Scientist: The target is a bAvd-like domain-containing protein from the Parcubacteria group, and the site is a mostly helical surface. The binder is an antibody Fv.

Target sequence: MKEEKKEAPIYLKFYLLIKELDKMVENFPKHQKYTLGNQTLEMAWDCIDLVIEANNASFYQKKHKISELSDCFDKLKIRLRMSQELGLISTGQFAHIQSEYMSEIGEMIGGWWKWSLDPKNNKKIISYEYI

Starting design: VH: QVQLVQSGAEVKKPGASVKVSCKASGYSFFNRRIHWVRQAPGQGLEWIGYIKLGRGKTYYNQKFKNRVTMTRDTSTSTAYMELSRLRSEDTAVYYCARFPFLLIPDDSDRAIWGQGTTLTVSS VL: DIQMTQSPSSLSASVGDRVTITCKASQSLGLFGGNALNWYQQKPGKAPKLLIYAASKLESGVPSRFSGSGSGTDFTLTISPVQAEDFATYYCQQSKAKPYTFGAGTKLELK

Folding the sequences together gives this model.
Amino acid sequence: MKEEKKEAPIYLKFYLLIKELDKMVENFPKHQKYTLGNQTLEMAWDCIDLVIEANNASFYQKKHKISELSDCFDKLKIRLRMSQELGLISTGQFAHIQSEYMSEIGEMIGGWWKWSLDPKNNKKIISYEYI
Amino acid sequence: QVQLVQSGAEVKKPGASVKVSCKASGYSFFNRRIHWVRQAPGQGLEWIGYIKLGRGKTYYNQKFKNRVTMTRDTSTSTAYMELSRLRSEDTAVYYCARFPFLLIPDDSDRAIWGQGTTLTVSS
Amino acid sequence: DIQMTQSPSSLSASVGDRVTITCKASQSLGLFGGNALNWYQQKPGKAPKLLIYAASKLESGVPSRFSGSGSGTDFTLTISPVQAEDFATYYCQQSKAKPYTFGAGTKLELK
Repeated sequence: MKEEKKEAPIYLKFYLLIKELDKMVENFPKHQKYTLGNQTLEMAWDCIDLVIEANNASFYQKKHKISELSDCFDKLKIRLRMSQELGLISTGQFAHIQSEYMSEIGEMIGGWWKWSLDPKNNKKIISYEYI
Repeated sequence: QVQLVQSGAEVKKPGASVKVSCKASGYSFFNRRIHWVRQAPGQGLEWIGYIKLGRGKTYYNQKFKNRVTMTRDTSTSTAYMELSRLRSEDTAVYYCARFPFLLIPDDSDRAIWGQGTTLTVSS
Repeated sequence: DIQMTQSPSSLSASVGDRVTITCKASQSLGLFGGNALNWYQQKPGKAPKLLIYAASKLESGVPSRFSGSGSGTDFTLTISPVQAEDFATYYCQQSKAKPYTFGAGTKLELK
């Protein structure tokens, strides 16, 4: 584990992403704002809910909740790509979202899932550095 | 700037239903959930549930699950709570609200409460 | 469900006093390195108003005479010095787990 640099908790990364997406979606044309925009924001909120649920779950349920989180995150990724492909989010905005949020969140989810598979972690609490 | 404005007072008989509205101003409607909380006369606050405004997903306190329905209309930025099979014990002020989100250290995501809607249930 | 126990249920004070109100949760409110505990003020006929979030963080526009402390299961709201406009009922509320729950309230009255 790296000790010199602390990463923000995964829930904070999602929350900050939502704030940025909210500003972007505000400028969507009305049709896409109420459809793709609304769906994208709600999917991101569902991810935070699943982070909370996974954190609160018993050890034996934790991997299932993390899998649900991973699925929700994949649905968010598809919607963000579609938003860029439709020109609703600029290439620069999309690149910023990827580098600042999506890549790191993906690594955090993957690491959390790997951690949850090891039965030796049954009595441990995952570090806030990781989530 | 952002505010929640609720519908007016209601008087109902036992067995009836009530539907309270909560109109939100501003764009922040899309990225929030609206909570509903009630307060019986002289009593404390009781959480009923919330609705996620994006796709209308709901979570109800199990105490109310069989009698409460929450909906929203995104085109009018309005959330609704309907309570059925009313009893005298449902006499209360009903609030819609946005809650602070967890541990966020710096934010314009303010907690905002509607003015309340008084429901009186009497025979 | 997480039960929230507030004490005292009522309290008398004079303008200028220091008052403390306690809130105890039936389970730890620790979450992501902080505490999911809020404090609200409510005056008669009015909606609740958020004072403190995350156990200790002051909401924008709330006077600095209000402060929150505590962690885990034990939390305190402090008002110092009490002002005339502070006579109200105060509620703690947990947001760690659904259903979200409130303490029964503490009524702060003029002595």

Colleague: The structures and outcomes here come from computational prediction, so real binding may differ. Binder residues carry HC or LC, for heavy or light chain, and unprefixed residues are the target's. Numbering is sequential along each chain.

Scientist: Could you check whether HC Y27→L + HC Y50→W + LC G30→V gives the target a stronger partner than the starting design?

Colleague: No, a weaker one is predicted. At the start, HC Y27 rests against E26 and K33, while HC Y50 only grazes D49 and LC G30 grazes Y128. The variant cannot be placed reliably on the target, and no single replacement can be blamed.

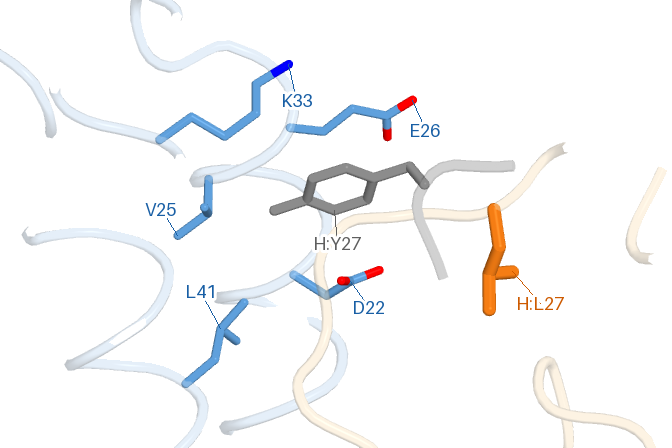
HC Y27→L is overlaid on the earlier pose near E26 and K33, with the old side chain gray, the new one orange and target residues blue. Only one of the repeated predictions is pictured each time, with dashes for its possible hydrogen bonds; only those that persist from model to model count as bonds in the text.

Scientist: Is the HC G54→R variant expected to bind the target worse?

Colleague: Yes, worse in the prediction. HC G54, in CDR-H2, hydrogen-bonds through its backbone to N38. The variant's pose is uncertain, but arginine may be too bulky here or disfavor a backbone shape that glycine allows.

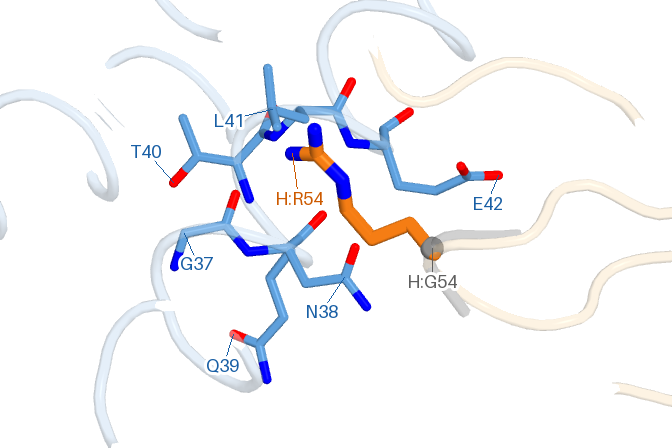
HC G54→R is overlaid on the earlier pose near N38, Q39 and E42.

Scientist: Is HC D107→L + LC L31→Y a gain-of-affinity change?

Colleague: No, it reduces predicted affinity. Leucine cannot keep the salt bridge from HC D107 to K19, and tyrosine adds bulk where LC L31 skims N55, N56 and Y128. Either could matter, and there is no dependable pose to examine.

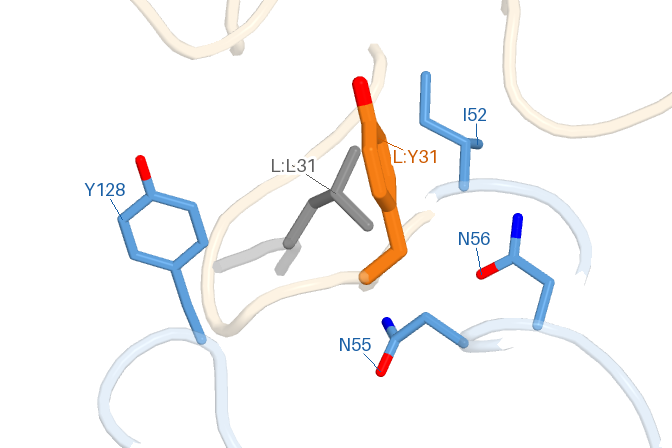
LC L31→Y is shown with I52, N55, N56 and Y128.

Scientist: What would you expect HC K52→R to do to the strength of binding, if anything?

Colleague: I expect it to strengthen binding greatly, and this variant becomes the current lead. The lysine in CDR-H2 forms salt bridges with D46 and D49 and merely leans on E42. Arginine keeps those bridges, adds one to E42, lies against W45 and hydrogen-bonds to its backbone. Its broad, flat guanidinium group probably spans this acidic patch better than lysine's compact amine.

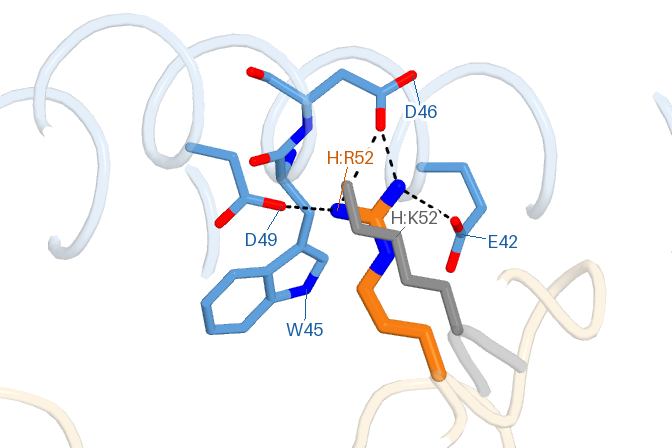
HC K52→R is shown with E42, W45, D46 and D49.

Scientist: True or false: HC N31→V + HC R52→I + HC I104→M makes the current lead a weaker binder.

Colleague: True, it is predicted to become far weaker. Isoleucine cannot make the salt bridges of HC R52, valine lacks the polar group that HC N31 offers D22 and W45, and methionine replaces HC I104 against Y11, L12 and Y15. No clear pose emerges. The lost charge is a likely cause, though this round does not isolate it.

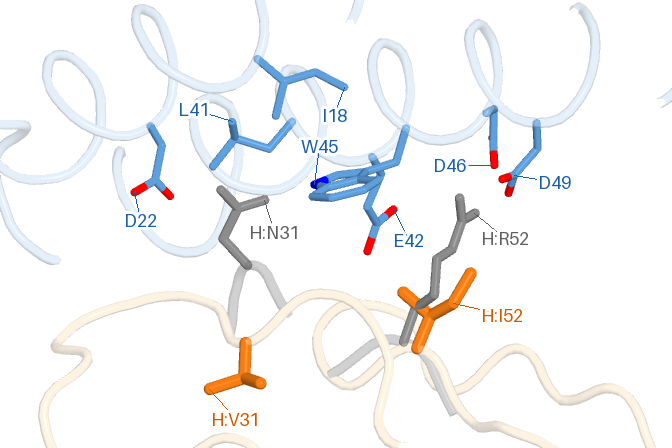
HC R52→I + HC N31→V is shown with D22, E42, W45, D46 and D49.

Scientist: What happens to binding in the HC F30→I + HC P105→G + HC D109→N variant?

Colleague: It is predicted to go up, and all three replacements carry forward. HC F30 lies against Y34, whereas the isoleucine meets D22. HC N109 only brushes Y15, and HC position 105 has no lasting contact before or after. Glycine might let CDR-H3 settle differently, but the contacts do not show what helps.

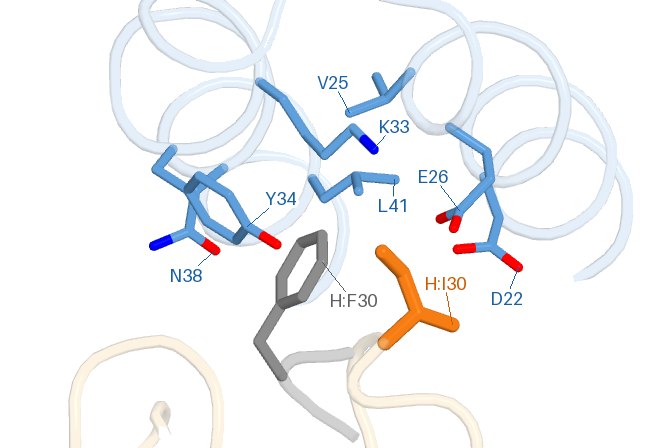
HC F30→I is shown with D22, K33, Y34 and N38.

Scientist: Does HC D106→V give the target a stronger partner than the current lead?

Colleague: No, a weaker one, as modelled. HC D106, in CDR-H3, sits against Y15, hydrogen-bonds to it and forms a salt bridge with K19. Valine can make neither polar interaction and finds no stable contact, which suggests that the carboxylate matters.

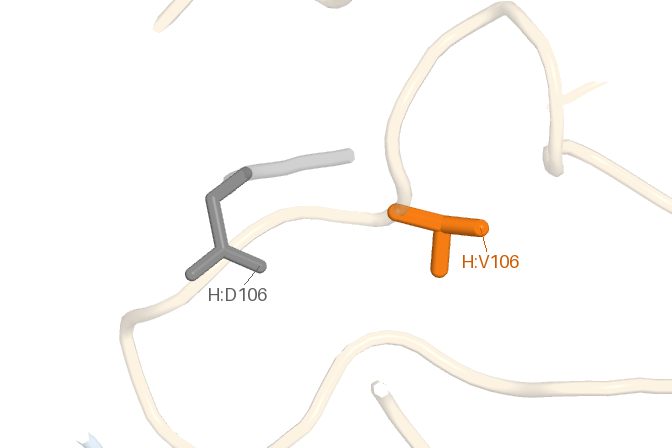
HC D106→V is shown with the old binder overlaid on the new pose and no target residue close enough to draw.

Scientist: Is the HC N31→H + LC L31→Y + LC G33→A variant going to bind worse?

Colleague: Yes, the prediction is worse. HC N31 hardly reaches W45, while histidine hydrogen-bonds to N38 and touches L41. LC Y31 stays at the fringe, like the leucine, and LC position 33 stays unengaged. The contacts do not explain the loss, and they show that a new hydrogen bond need not mean a better design.

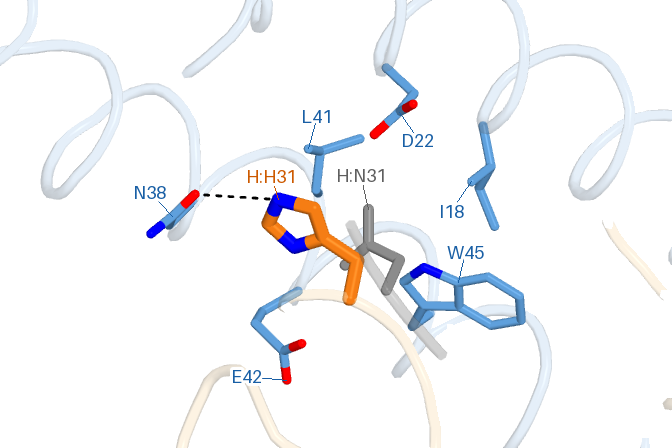
HC N31→H is shown with N38, L41 and W45.

Scientist: Is LC F32→E a gain-of-affinity replacement?

Colleague: No, computed affinity falls. The ring of LC F32, in CDR-L1, nestles among Y11, V51, I52, N55 and I131. Glutamate gives up that packing for a contact with P9 and a backbone hydrogen bond to Y11. A charge probably suits this largely hydrophobic patch poorly.

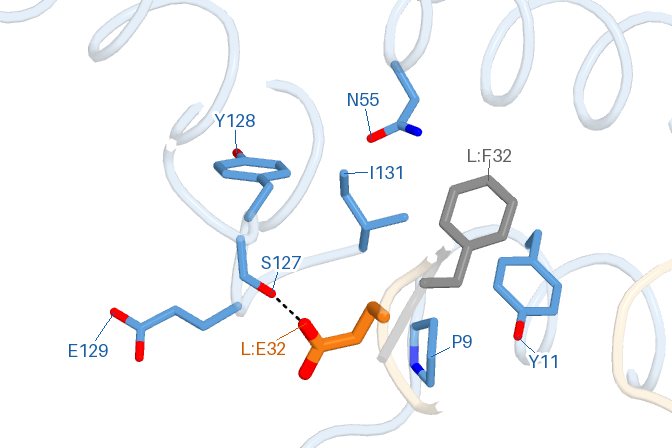
LC F32→E is shown with P9, Y11, N55 and I131.

Scientist: What would you expect HC I30→V + HC L103→F to do to binding?

Colleague: I expect it to strengthen binding, and the pair joins the current lead. HC V30 loses the isoleucine's contact with D22, and HC F103 only grazes Y11, as the leucine does. These contacts leave the gain unexplained.

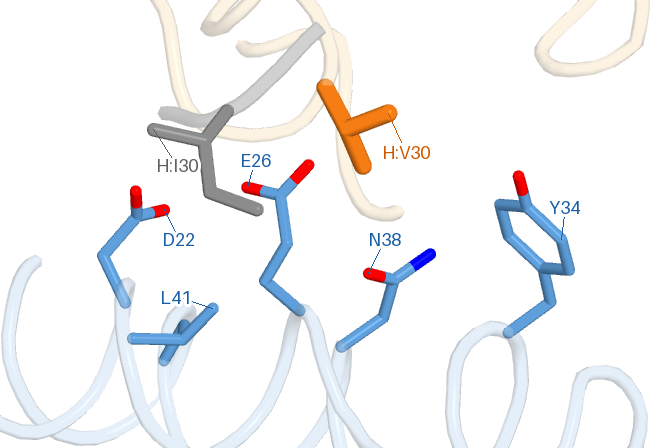
HC I30→V is shown with D22, E26 and Y34.

Scientist: True or false: HC Y27→W + HC F101→T + HC F103→P makes a weaker binder.

Colleague: True, a far weaker one is predicted. In the current lead, HC F101 presses on W45 and I48, HC F103 skims Y11, and HC Y27 has no persistent contact. The variant has no trustworthy placement. Threonine may cover that nonpolar surface poorly and proline may distort CDR-H3, but the replacements cannot be judged separately.

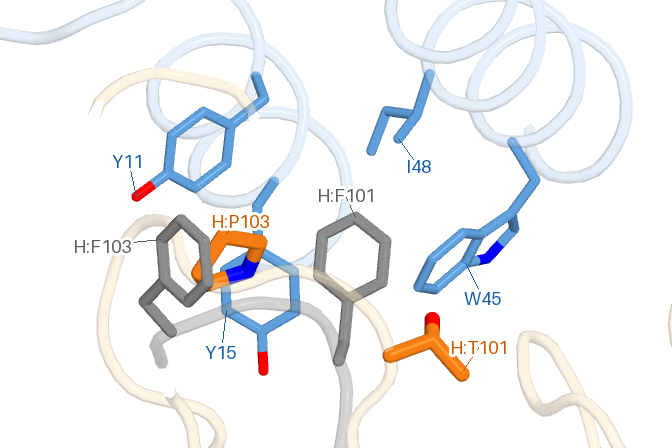
HC F101→T + HC F103→P is overlaid on the earlier pose near Y11, Y15, W45 and I48.

Scientist: What happens to binding in the HC R55→S variant?

Colleague: Predicted binding goes up, making this the current lead. HC R55 lies along Q39 and E42 without forming a salt bridge. Serine stays against E42 and hydrogen-bonds to it through both side chain and backbone. A smaller, uncharged residue may fit better in this already basic loop.

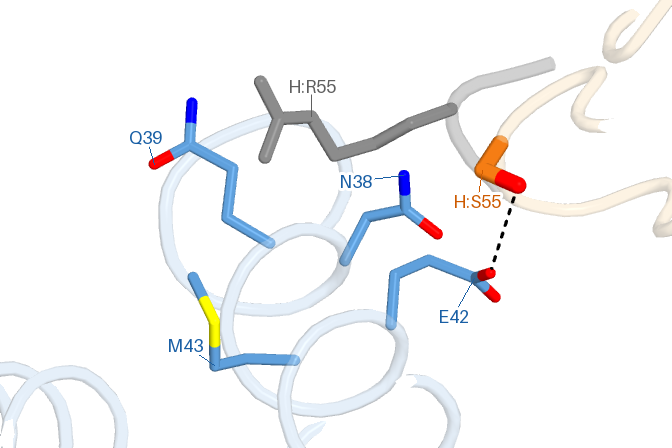
HC R55→S is shown with N38, Q39 and E42.

Scientist: Could you check whether HC S55→L + HC S108→N gives the target a stronger partner?

Colleague: No, a roughly equivalent one is predicted, so the current lead stays. HC L55 trades the serine's hydrogen bonds for packing against Q39 and E42, while HC N108 turns a glancing contact with Y15 into a hydrogen bond. The changes may offset each other, or shedding arginine at HC position 55 may matter more than having serine.

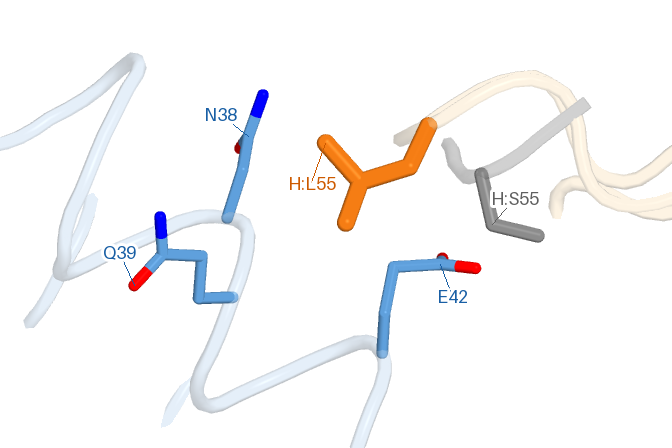
HC S55→L is shown with N38, Q39 and E42.

Scientist: Is the HC R52→K + HC R110→M variant going to bind worse?

Colleague: Yes, it is expected to bind worse. Lysine keeps the salt bridges to D46 and D49 but loses E42 and W45, and the backbone hydrogen bonds of nearby HC G54 and HC S55 go too. HC position 110 has no settled contact either way. The lysine is the likelier cause, given the round with HC K52→R alone.

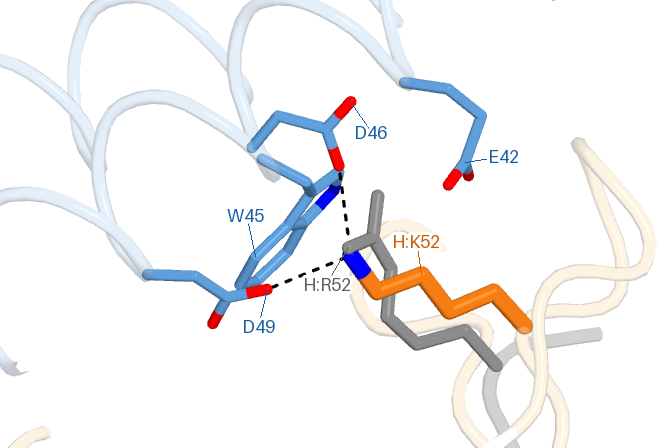
HC R52→K is shown with E42, W45, D46 and D49.

Scientist: Is HC V30→Q + HC R33→K + LC F32→Q a gain-of-affinity combination?

Colleague: No, predicted affinity drops sharply. In the current lead, HC V30 touches K19 and D22, which glutamine fails to do. HC K33 keeps the salt bridge to D49, but LC Q32 leaves the hydrophobic patch for P9 and a backbone hydrogen bond to Y11, and the whole pose shifts. Losing the ring probably contributes, though the other replacements may add to the damage.

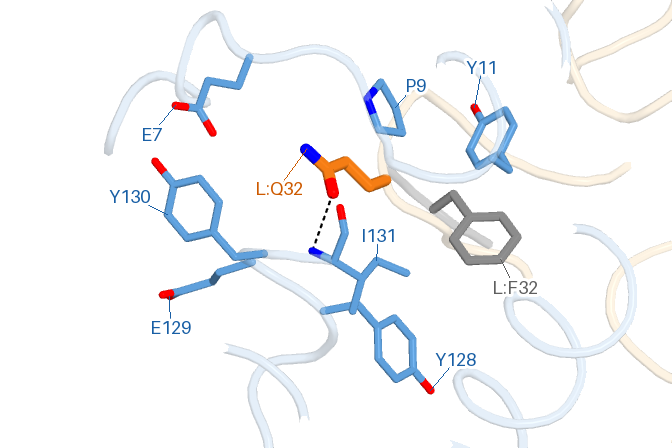
LC F32→Q is shown with P9, Y11 and I131.

Scientist: What would you expect LC F32→D to do to binding, if anything?

Colleague: I expect it to weaken binding. Like glutamate, aspartate touches P9 and makes a backbone hydrogen bond to Y11, abandoning V51, I52, N55 and I131. Neutral glutamine shows the same contacts, so the trouble seems to be the missing ring as well as any effect of charge.

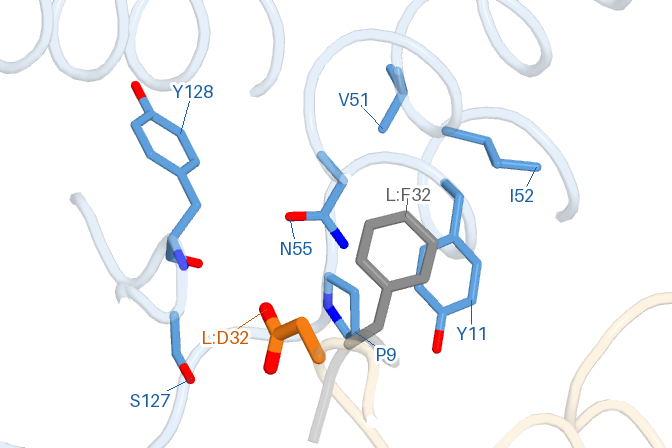
LC F32→D is shown with P9, Y11, V51, I52 and N55.

Scientist: True or false: HC V30→I + LC L31→F + LC F32→H makes a weaker binder.

Colleague: True, it is modelled as weaker. HC I30 loses the valine's contacts with K19 and D22, while LC F31 settles against I52 and N55. LC H32 keeps Y11 but otherwise turns to P9 and E129, hydrogen-bonding to the latter's backbone. A phenylalanine next door may not make up for LC F32, although the heavy-chain replacement clouds that inference.

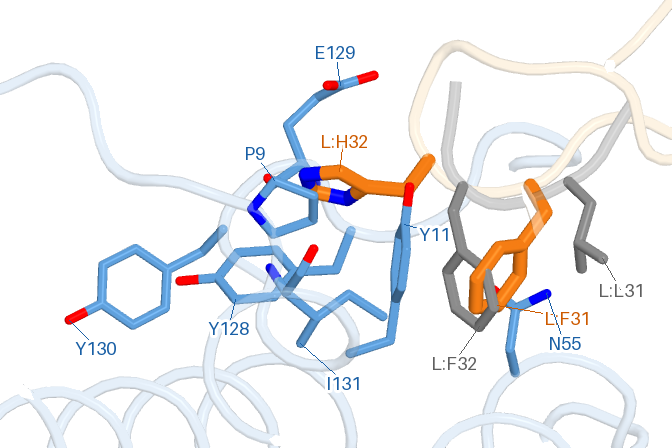
LC F32→H + LC L31→F is shown with P9, Y11, N55 and E129.

Scientist: Which design ranks best overall?

Colleague: The one carrying HC F30→V + HC K52→R + HC R55→S + HC L103→F + HC P105→G + HC D109→N, which is predicted to bind far better than the start.

Final design: VH: QVQLVQSGAEVKKPGASVKVSCKASGYSFVNRRIHWVRQAPGQGLEWIGYIRLGSGKTYYNQKFKNRVTMTRDTSTSTAYMELSRLRSEDTAVYYCARFPFLFIGDDSNRAIWGQGTTLTVSS VL: DIQMTQSPSSLSASVGDRVTITCKASQSLGLFGGNALNWYQQKPGKAPKLLIYAASKLESGVPSRFSGSGSGTDFTLTISPVQAEDFATYYCQQSKAKPYTFGAGTKLELK

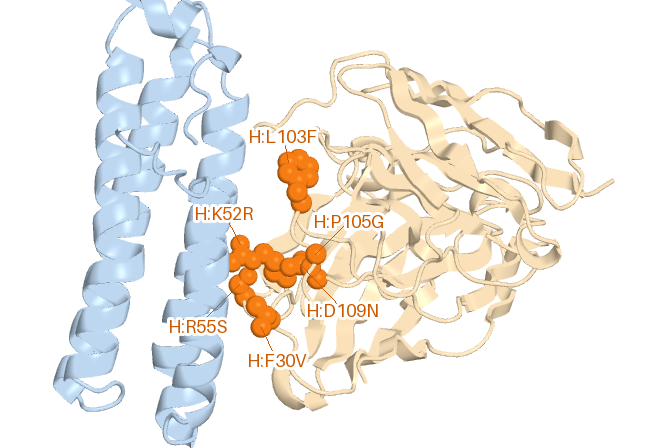
The final complex is shown with the target pale blue, the binder pale orange and side chains that differ from the start as orange spheres.

Scientist: What does this target want from a binder?

Colleague: The predictions favor positive charge facing E42, D46 and D49, above all arginine at HC position 52, flanked by salt bridges from HC R33 and HC K57. They also favor a hydrophobic ring at LC position 32, among Y11, V51 and I52, and a carboxylate at HC position 106 for Y15 and K19. HC F101, HC L102 and HC I104 cover the nonpolar surface around Y11, L12, W45, I48 and I52, and HC R32 pairs with D22, though no round tests these singly.

In CDR-H2, glycine fares better than arginine at HC position 54, as serine does at HC position 55, so positive charge seems useful only where it is well placed. The predictions argue against adding arginine indiscriminately, exchanging the contacting phenylalanines for polar residues, and putting aliphatic side chains in place of salt bridges.